Minibinder mutations against a HEPN domain-containing protein

The chemical problem at this site was how to cover a largely helical surface on which nonpolar and aromatic side chains lay among charged ones. A binder had to bury the greasy patches while leaving the nearby acids and bases either paired or in water. The target was a HEPN domain-containing protein from a Chthoniobacterales bacterium, and the binder was a 63-residue minibinder. All structures and binding outcomes here were computed predictions, and none was measured.

Target sequence: MKGNRDAARAWLAKGESDLAAAHLCINADIALDAAWFHCQQAVEKFLKAWLVARETQFPFVHDLGKLVSLCAGSDTHFERLRPEALALTPFAVQVRYSAEFWPTGSDANLALQAAKTIQQVVKERWPVS

Starting binder sequence: FALALFKMVFRFIRRAYERGKTTPAETARLLRDYARTFLPEDQPGILEFLAENGYPEIDLAEN

Folding the sequences together gives this model.
């Protein structure tokens, strides 16, 4: 019980660290591929934080769409996050992960905004103790 | 923000097609499936963008 709350807050804090890193890279207009990755990681951690806080079991997954589905199973407000989560999903990882994947500043800003939207919902819908 | 997000993903899906990673049918299916995840109020603008960009046949009706 208390351990789950501490774990959930730890996930949340790690996600916020990723978001801060993305924000810094974007503001400096450097390492935009790394900024994108940090946005993806932040979202994964935010959704896992929420699931841990709910004491919901989740499989070993990195699929952001699946994580949204798991959250939406308990709180339907999460369903509206699916476009944001899928935009950050590495479903075309072969394309995005290749040496040719260089997001523009506009792409990285959209990724950051998507991650912030998910963060906001996770915090607003944080399970009461 | 919805349309901007869709346009970005459209570029990524189109890039995969242009690199030979997807067939025309798969490309259209990916675009349709992603568009369907948006709220109903956001979908008209997405459909208009798709029609203007080579996909006028995409329909968001059930199956």
């Amino acid at each position: 019980m208390k351990g789950n709350r501490d774990a959930a807050r730890a996930w949340l804090a790690k996600g916020e660290s990723d978001l801060a890193a993305a924000h810094l890279c974007i503001n400096a207009d450097i390492a935009l591929d790394a900024a994108w990755f940090h946005c993806q990681q932040a979202v994964e951690k935010f959704l896992k934080a929420w699931l841990v806080a709910r004491e919901t079991q989740f499989p070993f997954v990195h699929d952001l769409g699946k994580l949204v589905s798991l959250c939406a199973g308990s709180d339907t407000h999460f369903e509206r996050l699916r476009p944001e989560a899928l935009a950050l999903t590495p479903f075309a990882v072969q394309v995005r992960y290749s040496a040719e994947f260089w997001p523009t500043g506009s792409d990285a800003n959209l990724a950051l905004q998507a991650a912030k939207t998910i963060q906001q919902v996770v915090k607003e819908r944080w399970p009461v103790s | 923000f919805a349309l901007a997000l869709f346009k970005m993903v459209f570029r990524f899906i189109r890039r995969a097609y242009e690199r030979g990673k997807t067939t025309p049918a798969e490309t259209a299916r990916l675009l349709r499936d992603y568009a369907r995840t948006f709220l109903p109020e956001d979908q008209p603008g997405i459909l208009e963008f798709l029609a203007e960009n080579g996909y006028p046949e995409i329909d968001l009706a059930e199956n």

In the starting model, the binder's N-terminal F1 and first helix ran across target residues including W36, E84, A87, F91, F101 and L110. Binder R11 and R19 formed salt bridges with target D107 and E100, while the second helix and the following loop met the target around P83. Each variant was compared with its parent, the best design up to that point.

A16R, in the binder's first helix, was expected to hurt binding. The alanine had no steady contact with the target, whereas the arginine reached target Q94. That touch came without a salt bridge, so it may have been too little to pay for confining a long, charged side chain. A16 was kept.

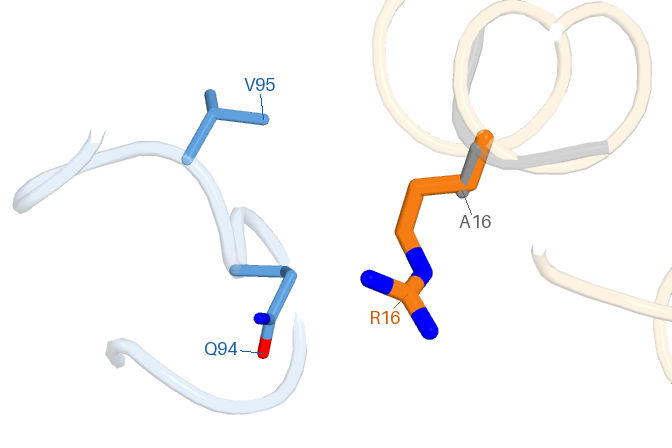
Binder mutation A16R near target Q94 and V95, with the old side chain in gray, the new one in orange and target residues in blue. These views use one predicted model apiece and draw its polar contacts as dashes; only those that persist from model to model count as bonds in the text.

T37S, in the second helix, left predicted binding about the same. Threonine had rested against target R82 and P83, and serine, which lacks its methyl group, kept only R82. Elsewhere, binder F12 picked up target D107 and binder A4 lost target L110. The methyl group seemed to matter little on balance, and the parent stayed as it was.

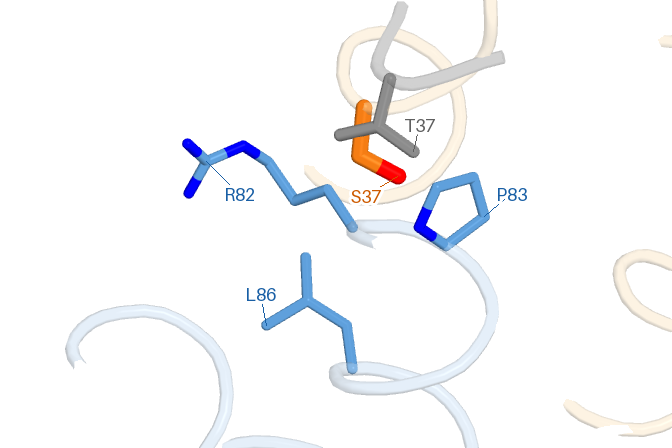
Binder mutation T37S with target R82, P83 and L86.

F12E, in the first helix, was expected to hurt binding severely. The phenylalanine had lain against target W36 and F101, and with glutamate the binder could no longer be placed reliably on the target. A carboxylate is costly to bury between aromatic rings, and target D107 may have repelled it, although these remained inferences without a trustworthy model. The mutation was dropped.

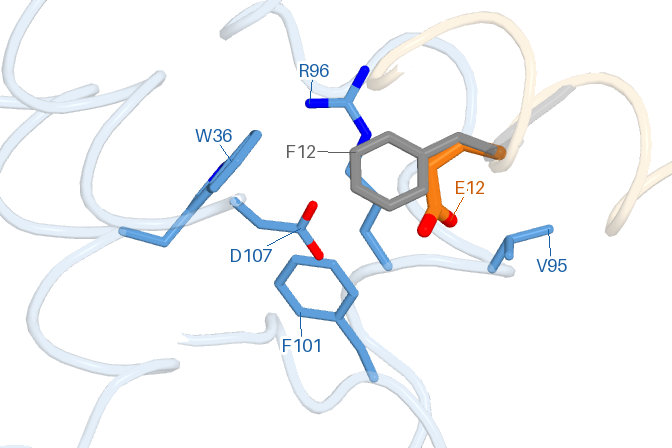
Binder mutation F12E, with the variant laid onto the parent's pose, among target W36, R96, F101 and D107.

With Y34I, in the second helix, the expected harm to binding was large. Tyrosine had formed a hydrogen bond to the backbone of target P83 and leaned on P83 and L86. Isoleucine lost all of this and touched target F91 instead, while binder F12 gained target D107. A short, branched hydrocarbon has neither the reach nor the hydroxyl of tyrosine, which probably explained the loss. Y34 stayed.

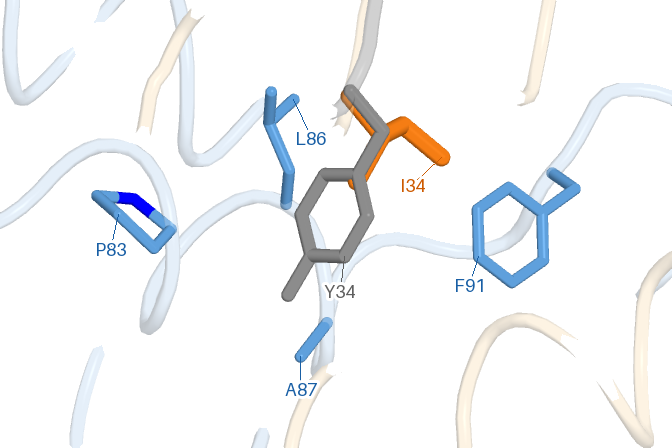
Binder mutation Y34I with target P83, L86, A87 and F91.

G45A, in the third helix, made no appreciable difference to predicted binding. Neither residue had a steady contact with the target. Alanine generally suits a helix better than glycine does, but any such benefit did not show at the interface, and the mutation was not carried forward.

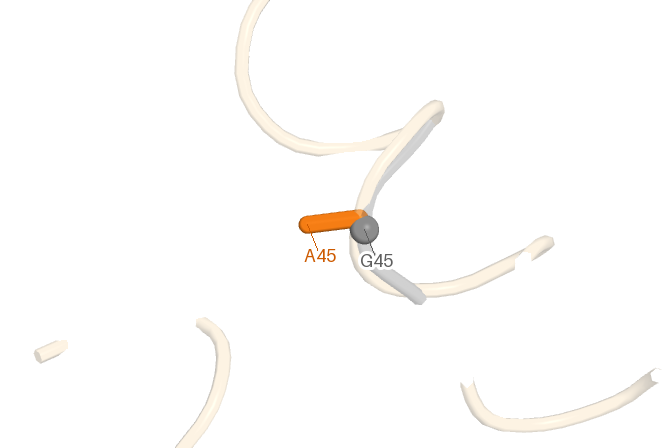
Binder mutation G45A, with no target residue close enough to be drawn.

L5V, in the first helix, was expected to hurt. Leucine had fitted against target P83, E84 and A87, whereas valine only grazed P83 and A87. Both side chains are nonpolar, so the likely problem was shape: valine is a carbon shorter and branches next to the backbone, leaving it less able to fill the space. The parent kept L5.

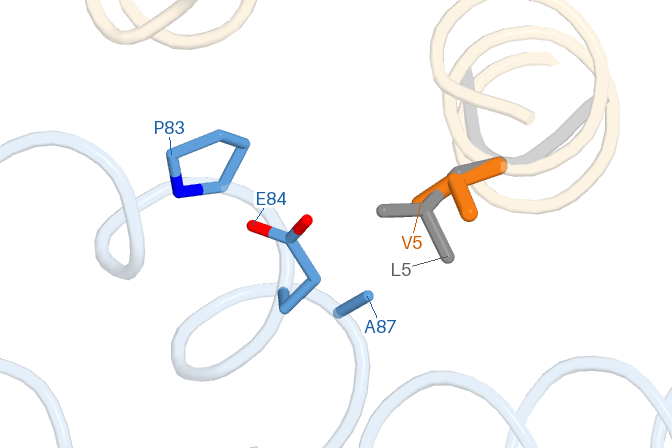
Binder mutation L5V with target P83, E84 and A87.

Y34L was expected to hurt binding badly. Leucine preserved the tyrosine's contact with target L86 but lost both the packing against P83 and the hydrogen bond to its backbone. Binder F12 again gained target D107. Since leucine is comfortable in helices, the branching of isoleucine could hardly be the whole explanation at this position. Both variants pointed to the tyrosine's hold on P83, though neither separated the role of the ring from that of the hydroxyl. Y34 was retained.

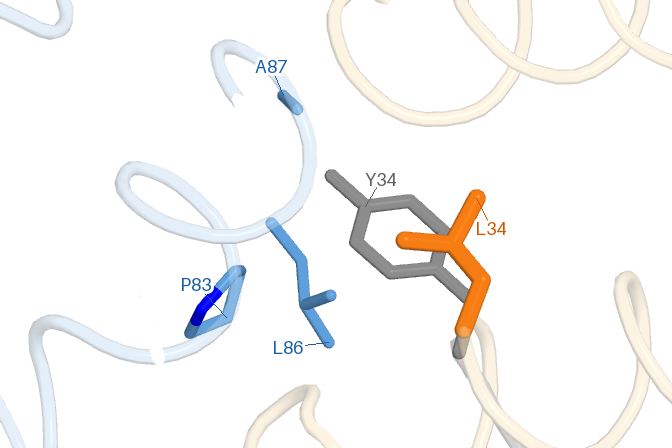
Binder mutation Y34L with target P83, L86 and A87.

For F12I, the expectation was that binding would be hurt. Isoleucine gave up the phenylalanine's contacts with target W36 and F101 and met R96 instead. The penalty was smaller than with glutamate, consistent with a nonpolar residue being easier to accommodate here. Even so, the aromatic patch appeared to need the length and flat face of a ring, and F12 stayed.

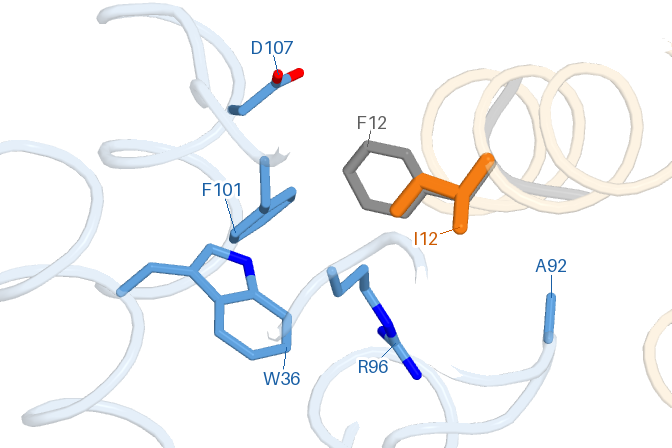
Binder mutation F12I with target W36, R96, F101 and D107.

F1M, at the binder's N-terminus, was expected to help. Phenylalanine had touched target E84, L110, Q113 and A114, and methionine kept only Q113 and A114. A slender, flexible side chain may have settled there more easily than a rigid ring pressed close to the acidic E84, although the contacts alone did not establish why. This variant became the parent.

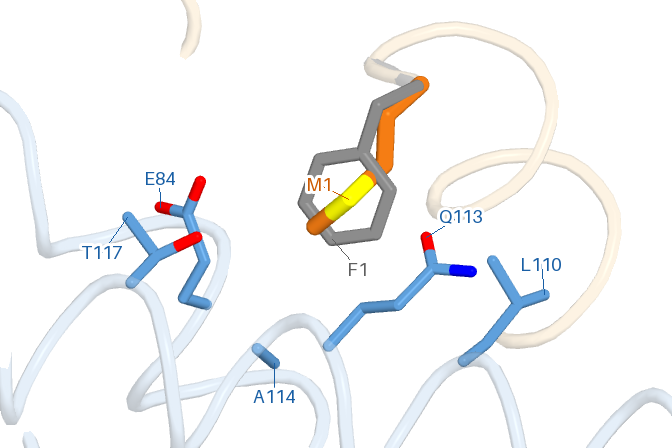
Binder mutation F1M with target E84, L110, Q113 and A114.

L30A, in the second helix, was expected to help binding further. Leucine had touched target F91, while alanine had no steady contact with the target. Losing a nonpolar contact did not itself explain a gain, but removing bulk might have let the binder's helices seat differently. The mutation was carried forward, giving a parent with both M1 and A30.

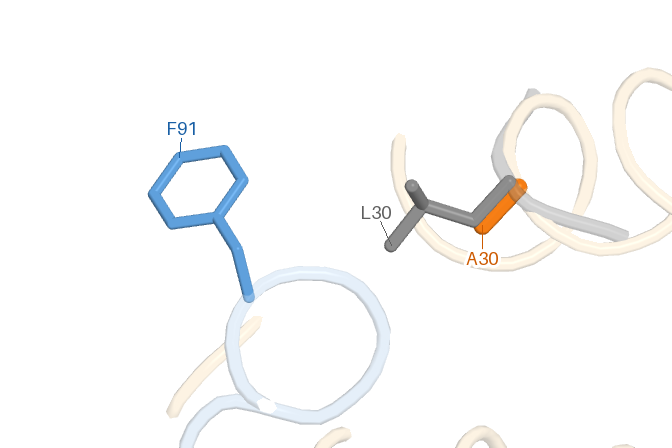
Binder mutation L30A beside target F91.

K21A, in the loop after the first helix, had little effect on predicted binding. Neither lysine nor alanine engaged the target steadily. Although target E100 lay in the vicinity, the lysine had formed no lasting salt bridge with it, so its charge was probably contributing little. The parent was unchanged.

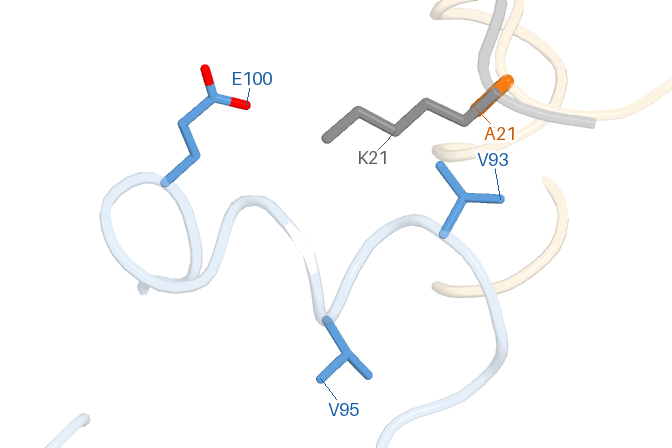
Binder mutation K21A near target V93, V95 and E100.

Predicted binding also held about level with L39A, in the loop after the second helix. Leucine had only brushed target R80, and alanine made no steady contact. Such a glancing touch presumably buried too little surface to be missed. The mutation was not adopted.

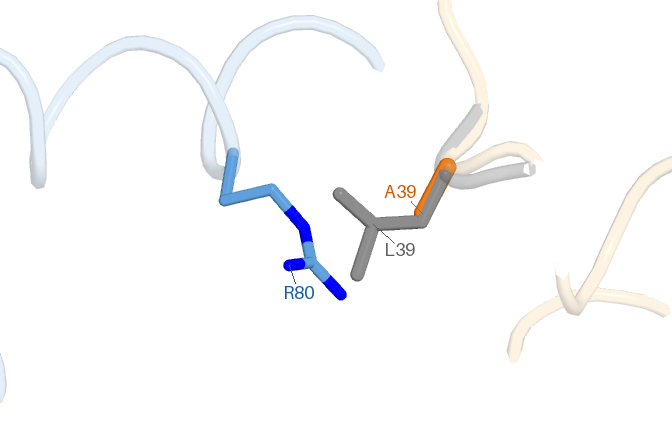
Binder mutation L39A near target R80.

M1F, which restored the original N-terminal residue while keeping A30, was expected to hurt binding greatly. The ring regained target E84 and L110 in addition to the Q113 and A114 that methionine touched, so the wider set of contacts again belonged to the less favored residue. This penalty was larger than the earlier gain from F1M, suggesting that positions 1 and 30 were not independent and that the benefit of A30 might depend on M1. The methionine was kept.

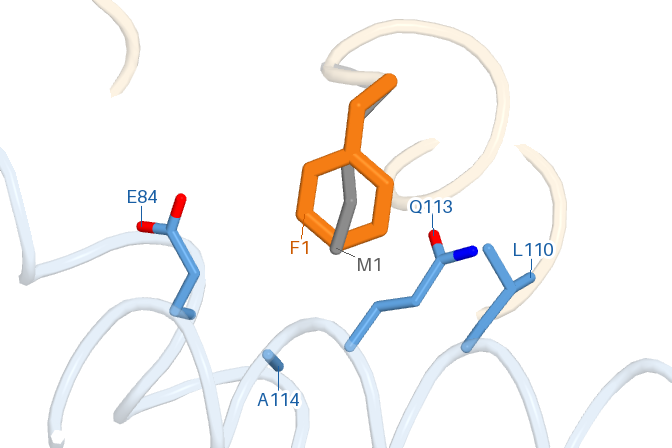
Binder mutation M1F with target E84, L110, Q113 and A114.

K21M was expected neither to help nor to hurt appreciably. Methionine reached target Q94, where lysine had no steady partner, while binder R19 lost its packing against target E100. These changes may have offset each other, but the similar result with alanine suggested that position 21 simply mattered little. K21 remained.

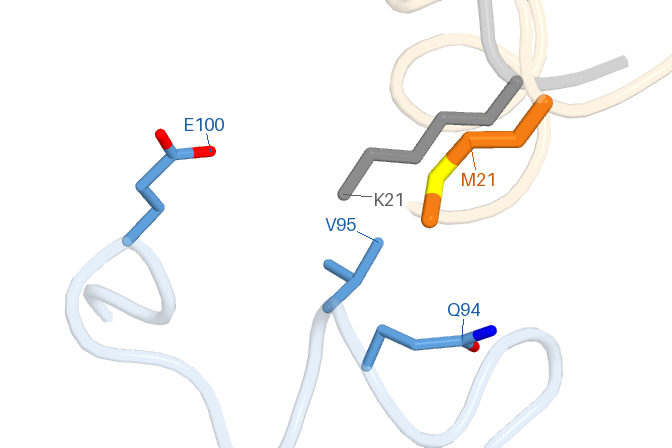
Binder mutation K21M with target Q94, V95 and E100.

F38Q, in the loop after the second helix, was expected to hurt binding. Glutamine still touched target P83, as phenylalanine had. Around it, binder T37 shifted from target P83 to L86, and binder L39 settled against target R80. Proline rings pack well against aromatic faces, so a polar amide was probably a poorer cover for P83, and the neighboring rearrangement may also have contributed. The parent kept F38.

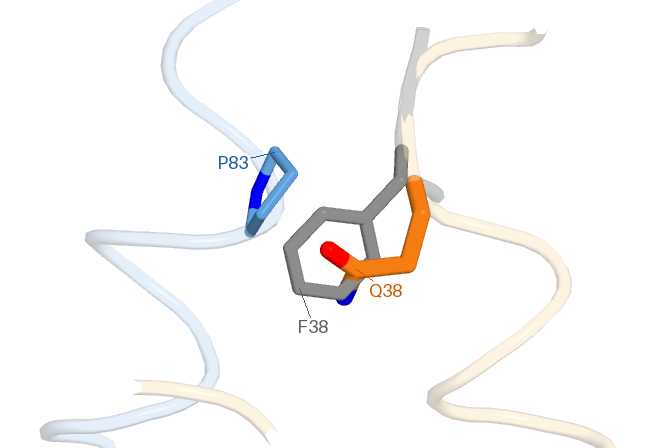
Binder mutation F38Q beside target P83.

A4E, in the first helix, came out roughly neutral for predicted binding. Glutamate maintained the alanine's contact with target L110, while binder R19 lost its packing against target E100. Position 4 probably lay near enough to the edge for glutamate's methylene groups to touch the leucine while its charge stayed in water. It was not carried forward.

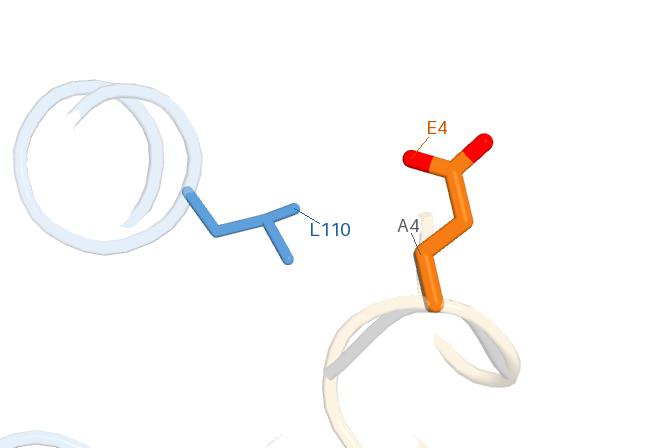
Binder mutation A4E beside target L110.

L5K was expected to hurt binding by a wide margin. In this parent the leucine lay against target E84, but the lysine variant gave no dependable placement of the binder. The neighboring acid might have looked like a salt bridge partner, yet the surroundings also included the nonpolar P83, A87 and L110, where a charge would probably be costly to bury. L5 stayed.

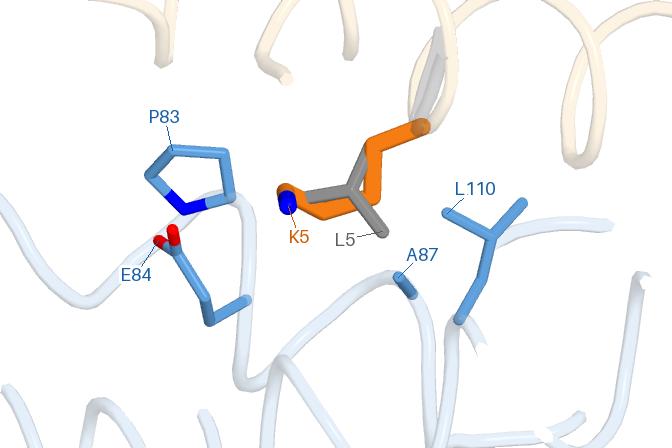
Binder mutation L5K with target P83, E84, A87 and L110.

L5H, too, was expected to hurt substantially. Histidine left the leucine's partner, target E84, to lie against target L110 and form a hydrogen bond to its backbone, while binder T37 gained target L86. The new bond apparently did not compensate for putting a polar ring in the leucine's place. Together with valine and lysine, this suggested that position 5 needed both nonpolar character and sufficient reach. The mutation was discarded.

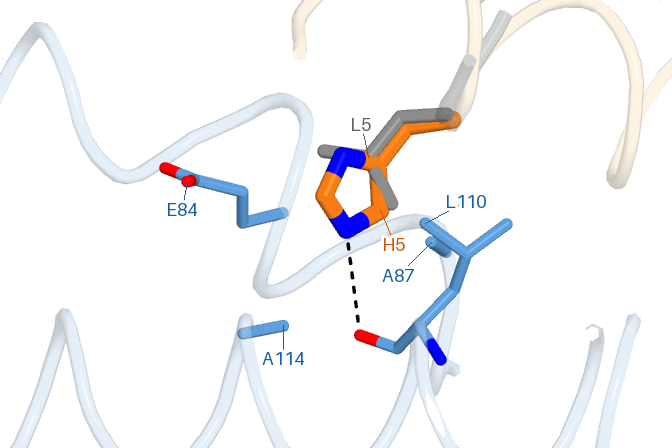
Binder mutation L5H with target E84, A87, L110 and A114.

The best design overall carried F1M and L30A. It was expected to bind far better than the starting design, and its interface was predicted with confidence.

Final binder sequence: MALALFKMVFRFIRRAYERGKTTPAETARALRDYARTFLPEDQPGILEFLAENGYPEIDLAEN

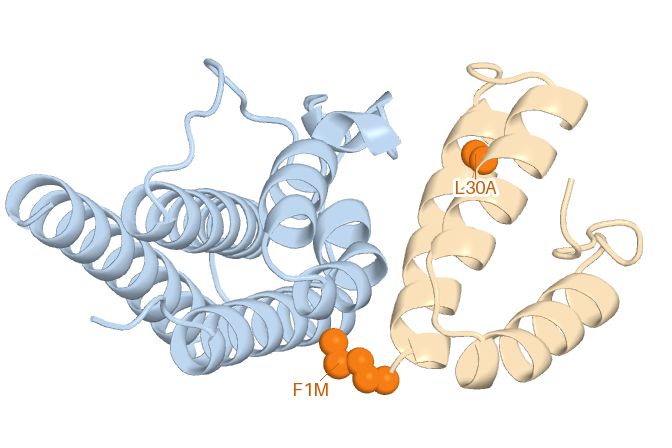
The whole final complex, with the target in pale blue, the binder in pale orange and the side chains that differ from the start as orange spheres.

For this target, the predictions favored an aromatic residue at binder position 12 against target W36 and F101, and a tyrosine at 34 to meet P83 and L86 and hydrogen bond to the P83 backbone. They also favored phenylalanine at 38 over P83, leucine at 5 beside E84, flexible methionine at 1 against Q113 and A114, and, alongside that methionine, a small residue at 30. Binder M8 and V9 and the salt bridges from R11 and R19 to target D107 and E100 persisted in the final model, though their importance was not tested. Binder positions 4, 21, 37, 39 and 45 tolerated the substitutions tried. The predictions argued against charged, polar or shorter residues at 5, an acid at 12, aliphatic replacements for F12 or Y34, glutamine at 38, arginine at 16 and phenylalanine at 1. Throughout, they favored a side chain's fit to its patch of the target over the mere addition of contacts.